Changing a nanobody against a bacterial VOC family protein

The target is a VOC family protein from bacteria: MATNTPVCHFAIHADDCERALAFYRAVFGWRFVAWGPPGFWRIDTGQPGLEGALHGRHEPLSGAGMRGFECSISVADVESTCRSIERHGGQITQPPFLIEGVGRVARFTDPEGNAACAMQYLEDVVPGTFEAEP

The starting binder is a nanobody, numbered sequentially along its chain: QVQLQESGGGSVQAGGSLKLSCAASGRTSDISVMGWFRQAPGQDREFVATIFRGGLTYYADSVKGRFTISRDNAKNTGYLQMNSLKPEDTAVYYCAAILLYEYMFGYIPLYWGQGTQVTVSS

Backbone model:
């Protein structure tokens, strides 16, 4: 019994968030909505079921900073997925934890060292939903 | 789980300086953002400053040039250097943290300290 495991989220880490916002607005027409304290934006690419984020870096690029987009993959059962990741040469870098009202997410590296997340949404959560602009 | 404890509050004359500290314990390696908010009597809690683990900082317009946020990741401690203090800066100052993985998917829960009083007299 197979379920879809789409990419459901991506995060852009930036040293200068305004510079990054300007680039993606100009080149790709993405919409950004400020969210939470300063330094966080949600990204609307126009694709239902996909949500992005743009925020400040957690680590500098000269060290362990994220290169590329940090992607999350929607899964039916994050605990089972974590066991499968380990069996197939990946490493769990953050065990599943609950994001209240959203779901359970784990962080991992694949056998090539790429970082990503696996996300099990709560049954009633619809990812990537944005409010209509007034 | 993260616990935050502020220190360094107190009373000072206008034009003076104070340095607030916020010691973190628990899941400190997961702290992505440390920040400071403040609440004056009868008002909503308002943003003062944040610092990302990667070094990016943000300040409220009302404190730019006077306040400096910093963090020492090895000590799991954040700091707010407050210079040129004004009576309008009088408030309870709260340390805040955002954990690395908890701000994804459109949700950004903040963890809060208990607050420290800052009083600036004329």
């Amino acid at each position: 019994m197979a379920t879809n495991t789409p990419v459901c989220h991506f995060a852009i880490h930036a040293d200068d968030c305004e510079r990054a916002l300007a680039f993606y607005r100009a080149v790709f027409g993405w919409r950004f909505v400020a969210w939470g304290p300063p330094g966080f934006w949600r990204i609307d690419t126009g694709q239902p079921g996909l949500e992005g984020a743009l925020h400040g870096r957690h680590e500098p690029l000269s060290g362990a900073g994220m290169r590329g987009f940090e992607c999350s993959i929607s899964v039916a059962d994050v605990e089972s997925t974590c066991r499968s990741i380990e069996r197939h040469g990946g490493q769990i870098t953050q065990p599943p934890f609950l994001i209240e009202g959203v779901g359970r997410v784990a962080r991992f590296t694949d056998p090539e060292g790429n970082a990503a997340c696996a996300m099990q949404y709560l049954e009633d959560v619809v990812p990537g939903t944005f409010e209509a602009e007034p | 789980q993260v616990q935050l404890q502020e220190s360094g509050g107190g009373s000072v004359q206008a034009g003076g300086s104070l340095k607030l500290s916020c010691a973190a314990s628990g899941r400190t390696s997961d702290i992505s953002v440390m920040g400071w908010f403040r609440q004056a009597p009868g008002q909503d809690r308002e943003f003062v400053a944040t610092i990302f683990r990667g070094g990016l900082t943000y300040y409220a317009d009302s404190v730019k040039g006077r306040f400096t946020i910093s963090r020492d990741n090895a000590k799991n401690t954040g700091y707010l250097q407050m210079n040129s203090l004004k009576p309008e800066d009088t408030a309870v100052y709260y340390c805040a943290a955002i954990l690395l993985y908890e701000y994804m998917f459109g949700y950004i829960p903040l963890y809060w300290g208990q607050g420290t009083q800052v009083t600036v007299s004329s």

All structures and binding effects here are computed predictions, not experimental measurements.

1. If the binder carries Y58L+Y103A+I108P, is it predicted to bind more strongly? Its Tyr58 in CDR2 rests on the target's Pro38 and Gly39, while in CDR3 Tyr103 meets target Phe40 and His55, and Ile108 meets Trp35, Pro37 and Phe40. No, predicted binding stays about the same, and the starting design remains the incumbent. Leu58 keeps only Pro38, Ala103 keeps only Phe40, and Pro108 merely grazes the target. New contacts, from binder Ser32 to target His58 and binder Tyr107 to target Trp35, may offset the losses.

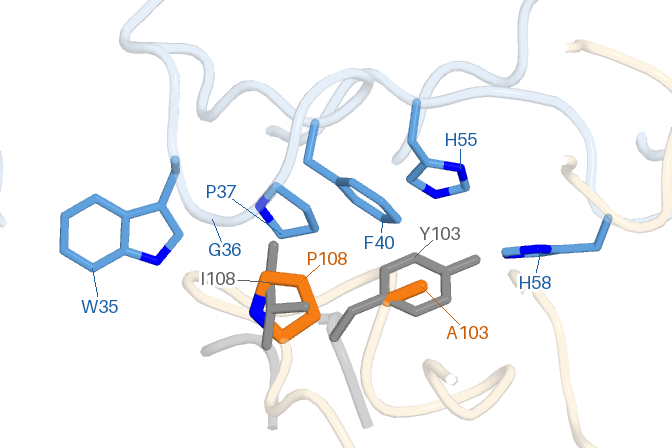
Y103A and I108P near target Trp35, Pro37, Phe40 and His55, with old side chains gray, new ones orange and target residues blue. Dashes in these pictures mark polar contacts in a single prediction; a bond that most other predictions lack is treated as absent in the text.

2. Is F52W+L100R+Y101M a step backward? The binder's Phe52 in CDR2 lies against target Gly39, Phe40, His55 and Gly56, while in CDR3 Leu100 touches target His58 and Tyr101 touches Phe97. No, it is a predicted step forward, and this design becomes the incumbent. Trp52 keeps its predecessor's partners except Gly39, and Met101 still meets Phe97. Arg100 retains His58 and adds a salt bridge to target Glu70, though it approaches the like charge of target Arg107. The larger ring and the charge pair could both help, but neither is tested alone here.

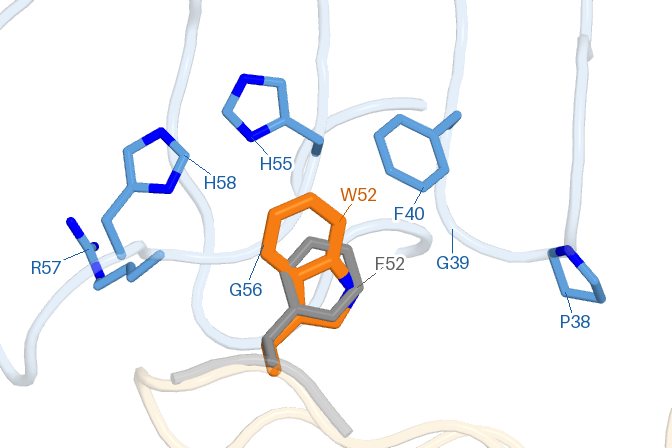
F52W beside target Gly39, Phe40, His55 and Gly56.

3. What is the net effect of R100G, at the binder arginine that touches target His58 and Arg107 and pairs with Glu70? A net loss in predicted binding, so the incumbent stays. Gly100 only brushes His58, and the salt bridge is gone. Removing the side chain probably costs packing and electrostatic attraction, and glycine may also loosen the loop.

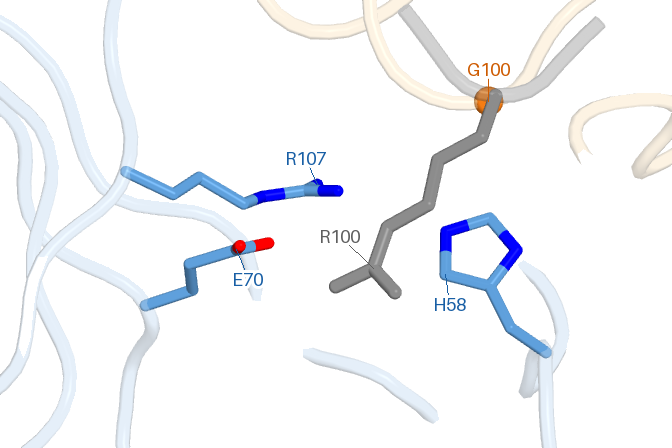
R100G with target His58, Glu70 and Arg107.

4. Does T50F+R53V+L110N enhance affinity, reduce it or leave it alone? In the binder's CDR2, Thr50 grazes target Pro38, and Arg53 lies along His58 and forms a salt bridge with Glu59; in CDR3, Leu110 touches target Pro37. It sharply reduces predicted affinity and is dropped. Phe50 reaches Pro37 and Pro38, Val53 keeps only His58, and Asn110 has no lasting partner. Binder Trp52 and Ile98 both lose target Phe40, and binder Gly54 loses its backbone hydrogen bond to target Arg57. The bulky new ring may disturb neighboring packing, although any of the changes could contribute.

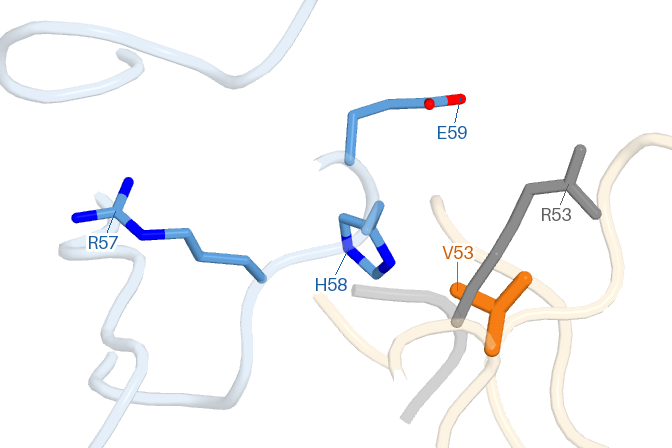
R53V next to target Arg57, His58 and Glu59.

5. Does the R53K+G54S+L110V design lose affinity? The binder's Arg53 pairs with target Glu59, Gly54 bonds backbone to backbone with target Arg57, and Leu110 touches target Pro37. Yes, predicted affinity is lost, and the incumbent stands. Lys53 preserves the salt bridge and Ser54 still bonds to the Arg57 backbone, but Val110 loses Pro37 and binder Arg100 parts from target Glu70. Even conservative swaps may alter the fit, though the responsible one is unclear.

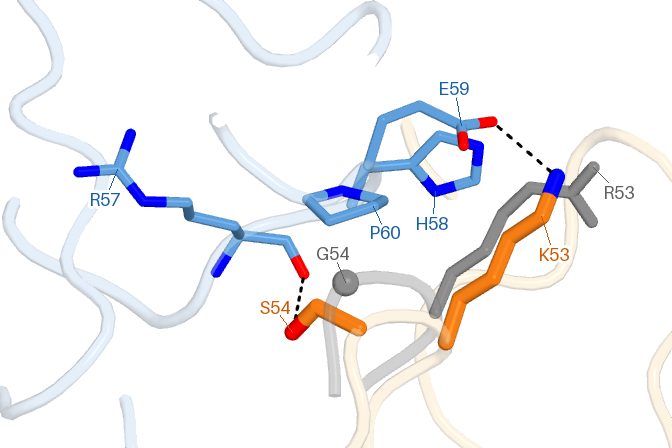
R53K and G54S along target Arg57, His58, Glu59 and Pro60.

6. Could you tell me whether R53Y+R100K+G106Y gains or loses affinity against the incumbent? Binder Arg53 and Arg100 pair with target Glu59 and Glu70 respectively, and the backbone of Gly106 in CDR3 bonds to target Trp35. It loses a great deal of predicted affinity and is set aside. Tyr53 lies against Glu59 and Pro60 with no salt bridge, and Lys100 pairs with Glu59 instead of Glu70. Tyr106 reaches target Arg42, Glu51 and Val102 and hydrogen-bonds to Glu51, but binder Phe105 loses Val102 and the Gly54 bond to target Arg57 disappears. The new contacts seem to come at the expense of established ones.

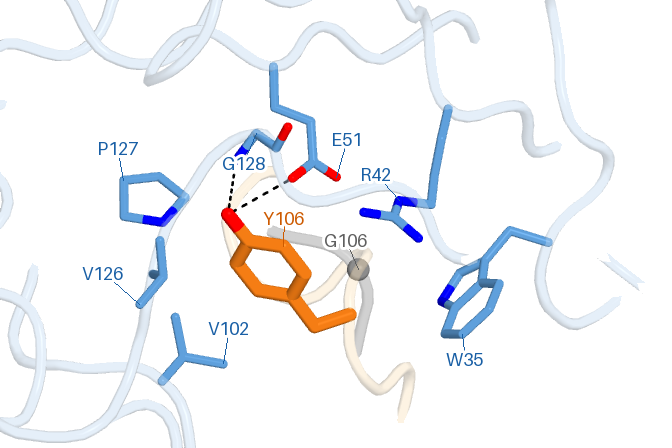
G106Y among target Trp35, Arg42, Glu51 and Val102.

7. Would binding strengthen with S32F, at the binder's CDR1 serine that hydrogen-bonds to target His58? No, it is predicted to weaken greatly, and serine stays. The design cannot be placed on the target with confidence, so there are no reliable new contacts to read. A large ring with no hydroxyl may simply not fit here.

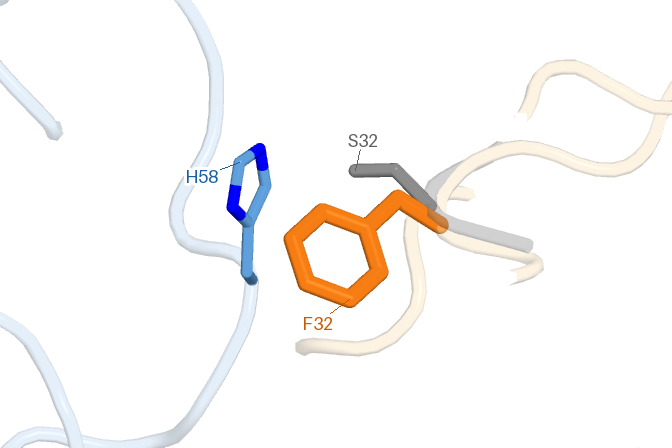
S32F near target His58.

8. Would Y58F+R100I+F105M set the binder back? Its Tyr58 covers target Pro38 and Gly39, Arg100 meets target His58, Arg107 and Glu70, and Phe105 in CDR3 touches target Val102. Yes, predicted binding worsens, and the incumbent is kept. The binder shifts its pose: Phe58 keeps its partners, Ile100 moves to target Pro37 and Phe40, and Met105 reaches Val102, Val125 and Pro127. Binder Ile98 and Ile108 both lose Phe40, which suggests that the new arrangement sacrifices useful hydrophobic packing.

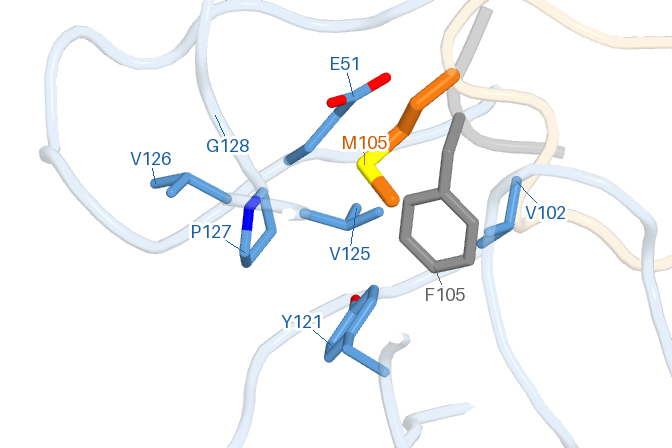
F105M with target Val102, Val125 and Pro127, the old binder superimposed on the new pose.

9. What does W52F+M101Y+L110F do to binding overall? Binder Trp52 sits against target Phe40, His55 and Gly56, Met101 against target Phe97, and Leu110 against target Pro37. The model gives a net loss, so nothing carries forward. Phe52 gains Gly39 but loses His55, Tyr101 trades Phe97 for contact and a hydrogen bond with target Arg107, and Phe110 keeps Pro37. Two of these changes restore starting residues, hinting that Trp52, Met101 or both are useful, though Phe110 clouds the comparison.

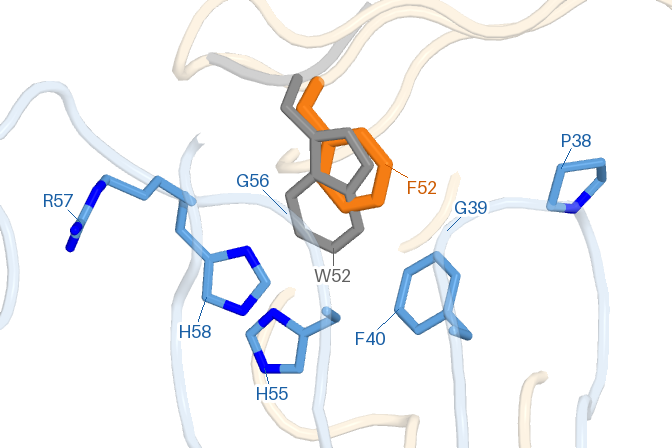
W52F beside target Gly39, Phe40, His55 and Gly56.

10. How should R100P be classed, given that binder Arg100 touches target His58 and Arg107 and pairs with Glu70? It is affinity-reducing in the prediction, and arginine stays. Pro100 still meets His58 but has no salt bridge. Flexible glycine and rigid proline both fall short, which points to the value of a long, charged side chain, although either could also distort the loop.

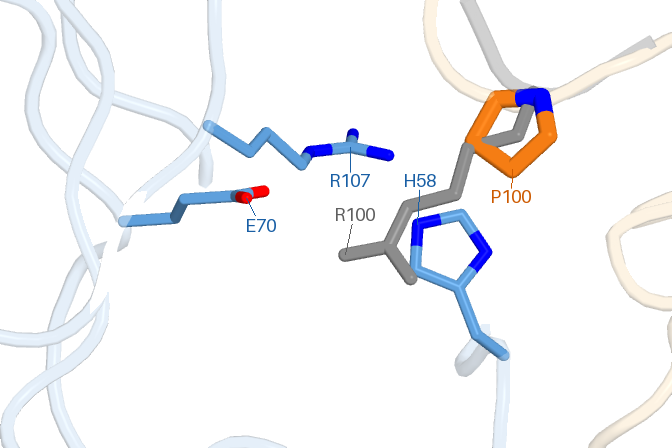
R100P with target His58, Glu70 and Arg107.

11. Is affinity lost with S32D+G54S+L56I? Binder Ser32 hydrogen-bonds to target His58, Gly54 bonds to the target's Arg57 backbone, and Leu56 in CDR2 skims target Ala14, Asp15, Cys17 and Gly56. Yes, predicted affinity falls, and the design is not kept. Asp32 retains the His58 bond and Ile56 settles against Asp15, but Ser54 has no stable contact. Binder Arg53 loses target His58 and Glu59, while Arg100 picks up Glu59. A disturbed CDR2 turn is a plausible cause, though no single change can be blamed.

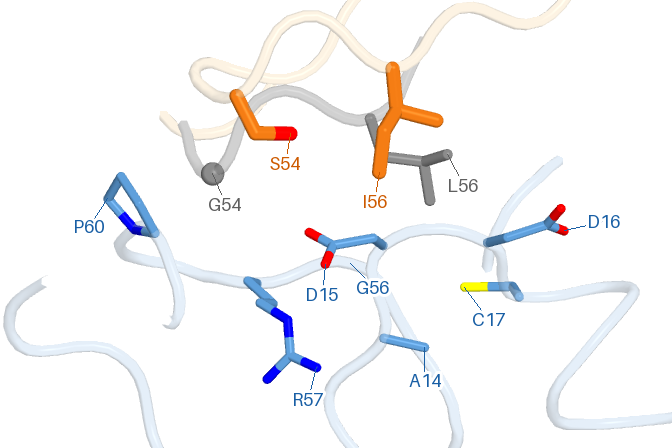
L56I and G54S near target Ala14, Asp15, Cys17, Gly56 and Arg57.

12. Could you say whether affinity rises or falls with Y107R, at the binder's CDR3 tyrosine that lies against target Ile99 and Glu100? Predicted affinity rises, and this design becomes the incumbent. The new arginine keeps both partners and hydrogen-bonds to the Glu100 backbone. Binder Ser29 and Gly54 gain backbone bonds to target His58, and Trp52 reaches target Arg57. A long, positive hydrogen-bond donor probably suits this acidic loop. Binder Arg100 loses its salt bridge to target Glu70, so that pairing appears dispensable.

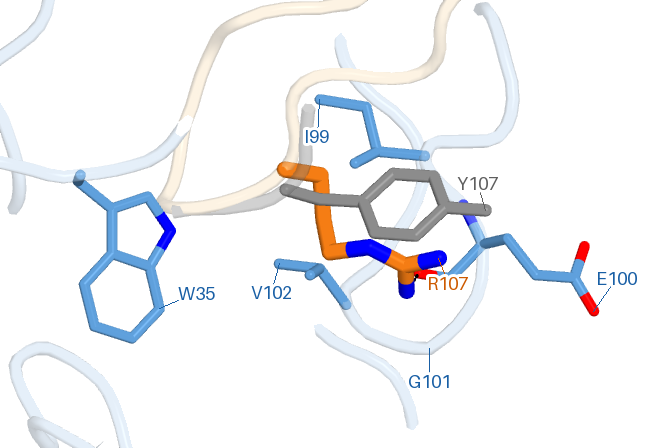
Y107R beside target Ile99, Glu100, Gly101 and Val102.

13. If CDR3 carries E102Q+M104E+P109R, does binding get stronger? Binder Glu102 touches target Phe97, Met104 only skims target His9, Ser72, Ile99, Arg107 and Cys117, and Pro109 has no consistent contact. Yes, it is predicted to get stronger, and all three changes enter the incumbent. Gln102 bonds to the backbone of target Leu98. Glu104 fits against target His9 and His55 and hydrogen-bonds to His55, despite the nearby negative charge of Glu70. Arg109 forms a salt bridge with target Glu100. Elsewhere, binder Tyr58 gains a hydrogen bond to target Glu18. Better polar pairing likely explains the gain, but the credit cannot be divided.

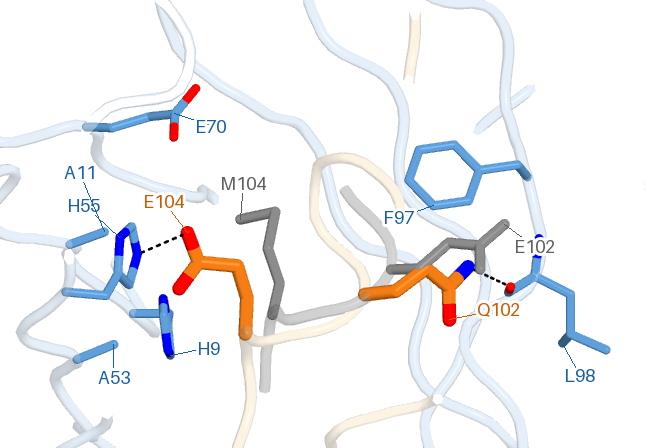
M104E and E102Q with target His9, His55, Glu70, Phe97 and Leu98.

14. Is S32N a step backward, where binder Ser32 touches and hydrogen-bonds to target His58? Yes, predicted binding worsens markedly, and the incumbent stays. Asn32 keeps both interactions, so its own contacts do not explain the drop. Elsewhere, binder Trp52 loses target Arg57, Tyr58 loses target Glu18, and Met101 loses target Arg107. Together with the phenylalanine and aspartate designs, this suggests little room for anything larger than serine.

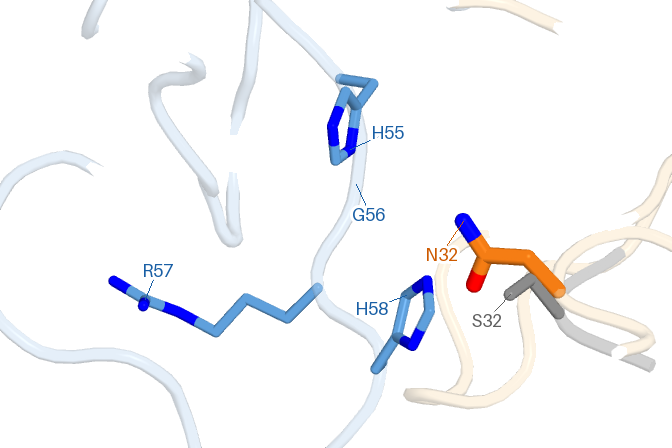
S32N near target His55, Gly56, Arg57 and His58.

15. What is the net effect of Y58F, where binder Tyr58 rests on target Pro38 and Gly39 and hydrogen-bonds to Glu18? The prediction shows essentially no net effect, so tyrosine is retained. Phe58 keeps the ring contacts without the hydrogen bond, and binder Leu56 now touches target Asp15. The hydroxyl apparently adds little.

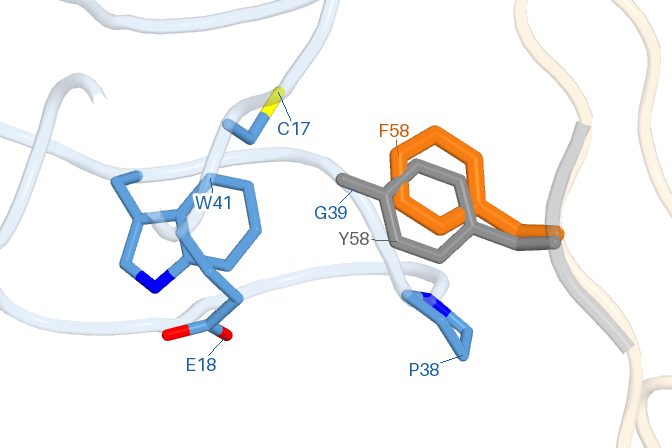
Y58F with target Glu18, Pro38 and Gly39.

The best overall is design 13, which carries F52W+L100R+Y101M+E102Q+M104E+Y107R+P109R. It has a confidently modelled interface and is predicted to bind far better than the starting nanobody.

Its sequence is: QVQLQESGGGSVQAGGSLKLSCAASGRTSDISVMGWFRQAPGQDREFVATIWRGGLTYYADSVKGRFTISRDNAKNTGYLQMNSLKPEDTAVYYCAAILRMQYEFGRIRLYWGQGTQVTVSS

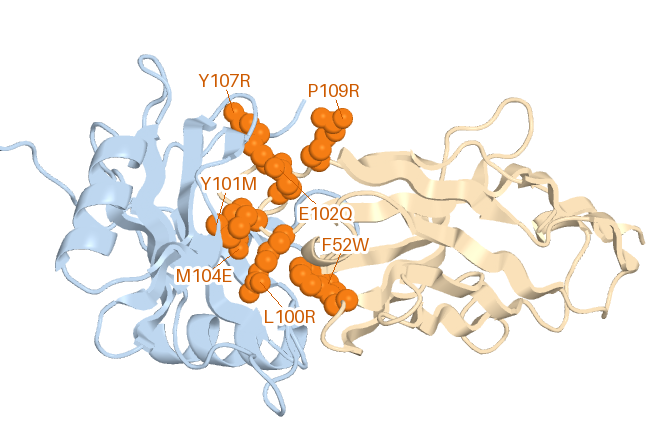
The final complex, with the target pale blue, the binder pale orange and side chains that differ from the start as orange spheres.

What does this target want from a binder? The predictions favor hydrophobic cover for its stretch from Trp35 to Phe40, supplied by binder Trp52, Tyr58, Ile98, Tyr103 and Ile108, with framework Phe37 and Phe47. Some trimming is tolerated at 58, 103 and 108. Binder Phe105 fills a largely hydrophobic patch around target Ile99, Val102, Val105 and Met119, while Met101 meets target Phe97.

Around target Arg57, His58 and Glu59, the predictions favor a small serine at binder position 32, glycine at 54, and arginines at 53 and 100. Near the target's Glu100 loop they favor arginine at binder 107 and, as a group, Gln102, Glu104 and Arg109, which give polar partners to target Leu98, His55 and Glu100.

The clearest things to avoid are a larger residue at binder position 32 and glycine or proline at 100. Bulky rings at 50 or 106 and replacements at 53, 54, 105 or 110 also appear only in designs with weaker predicted binding, though always alongside other changes.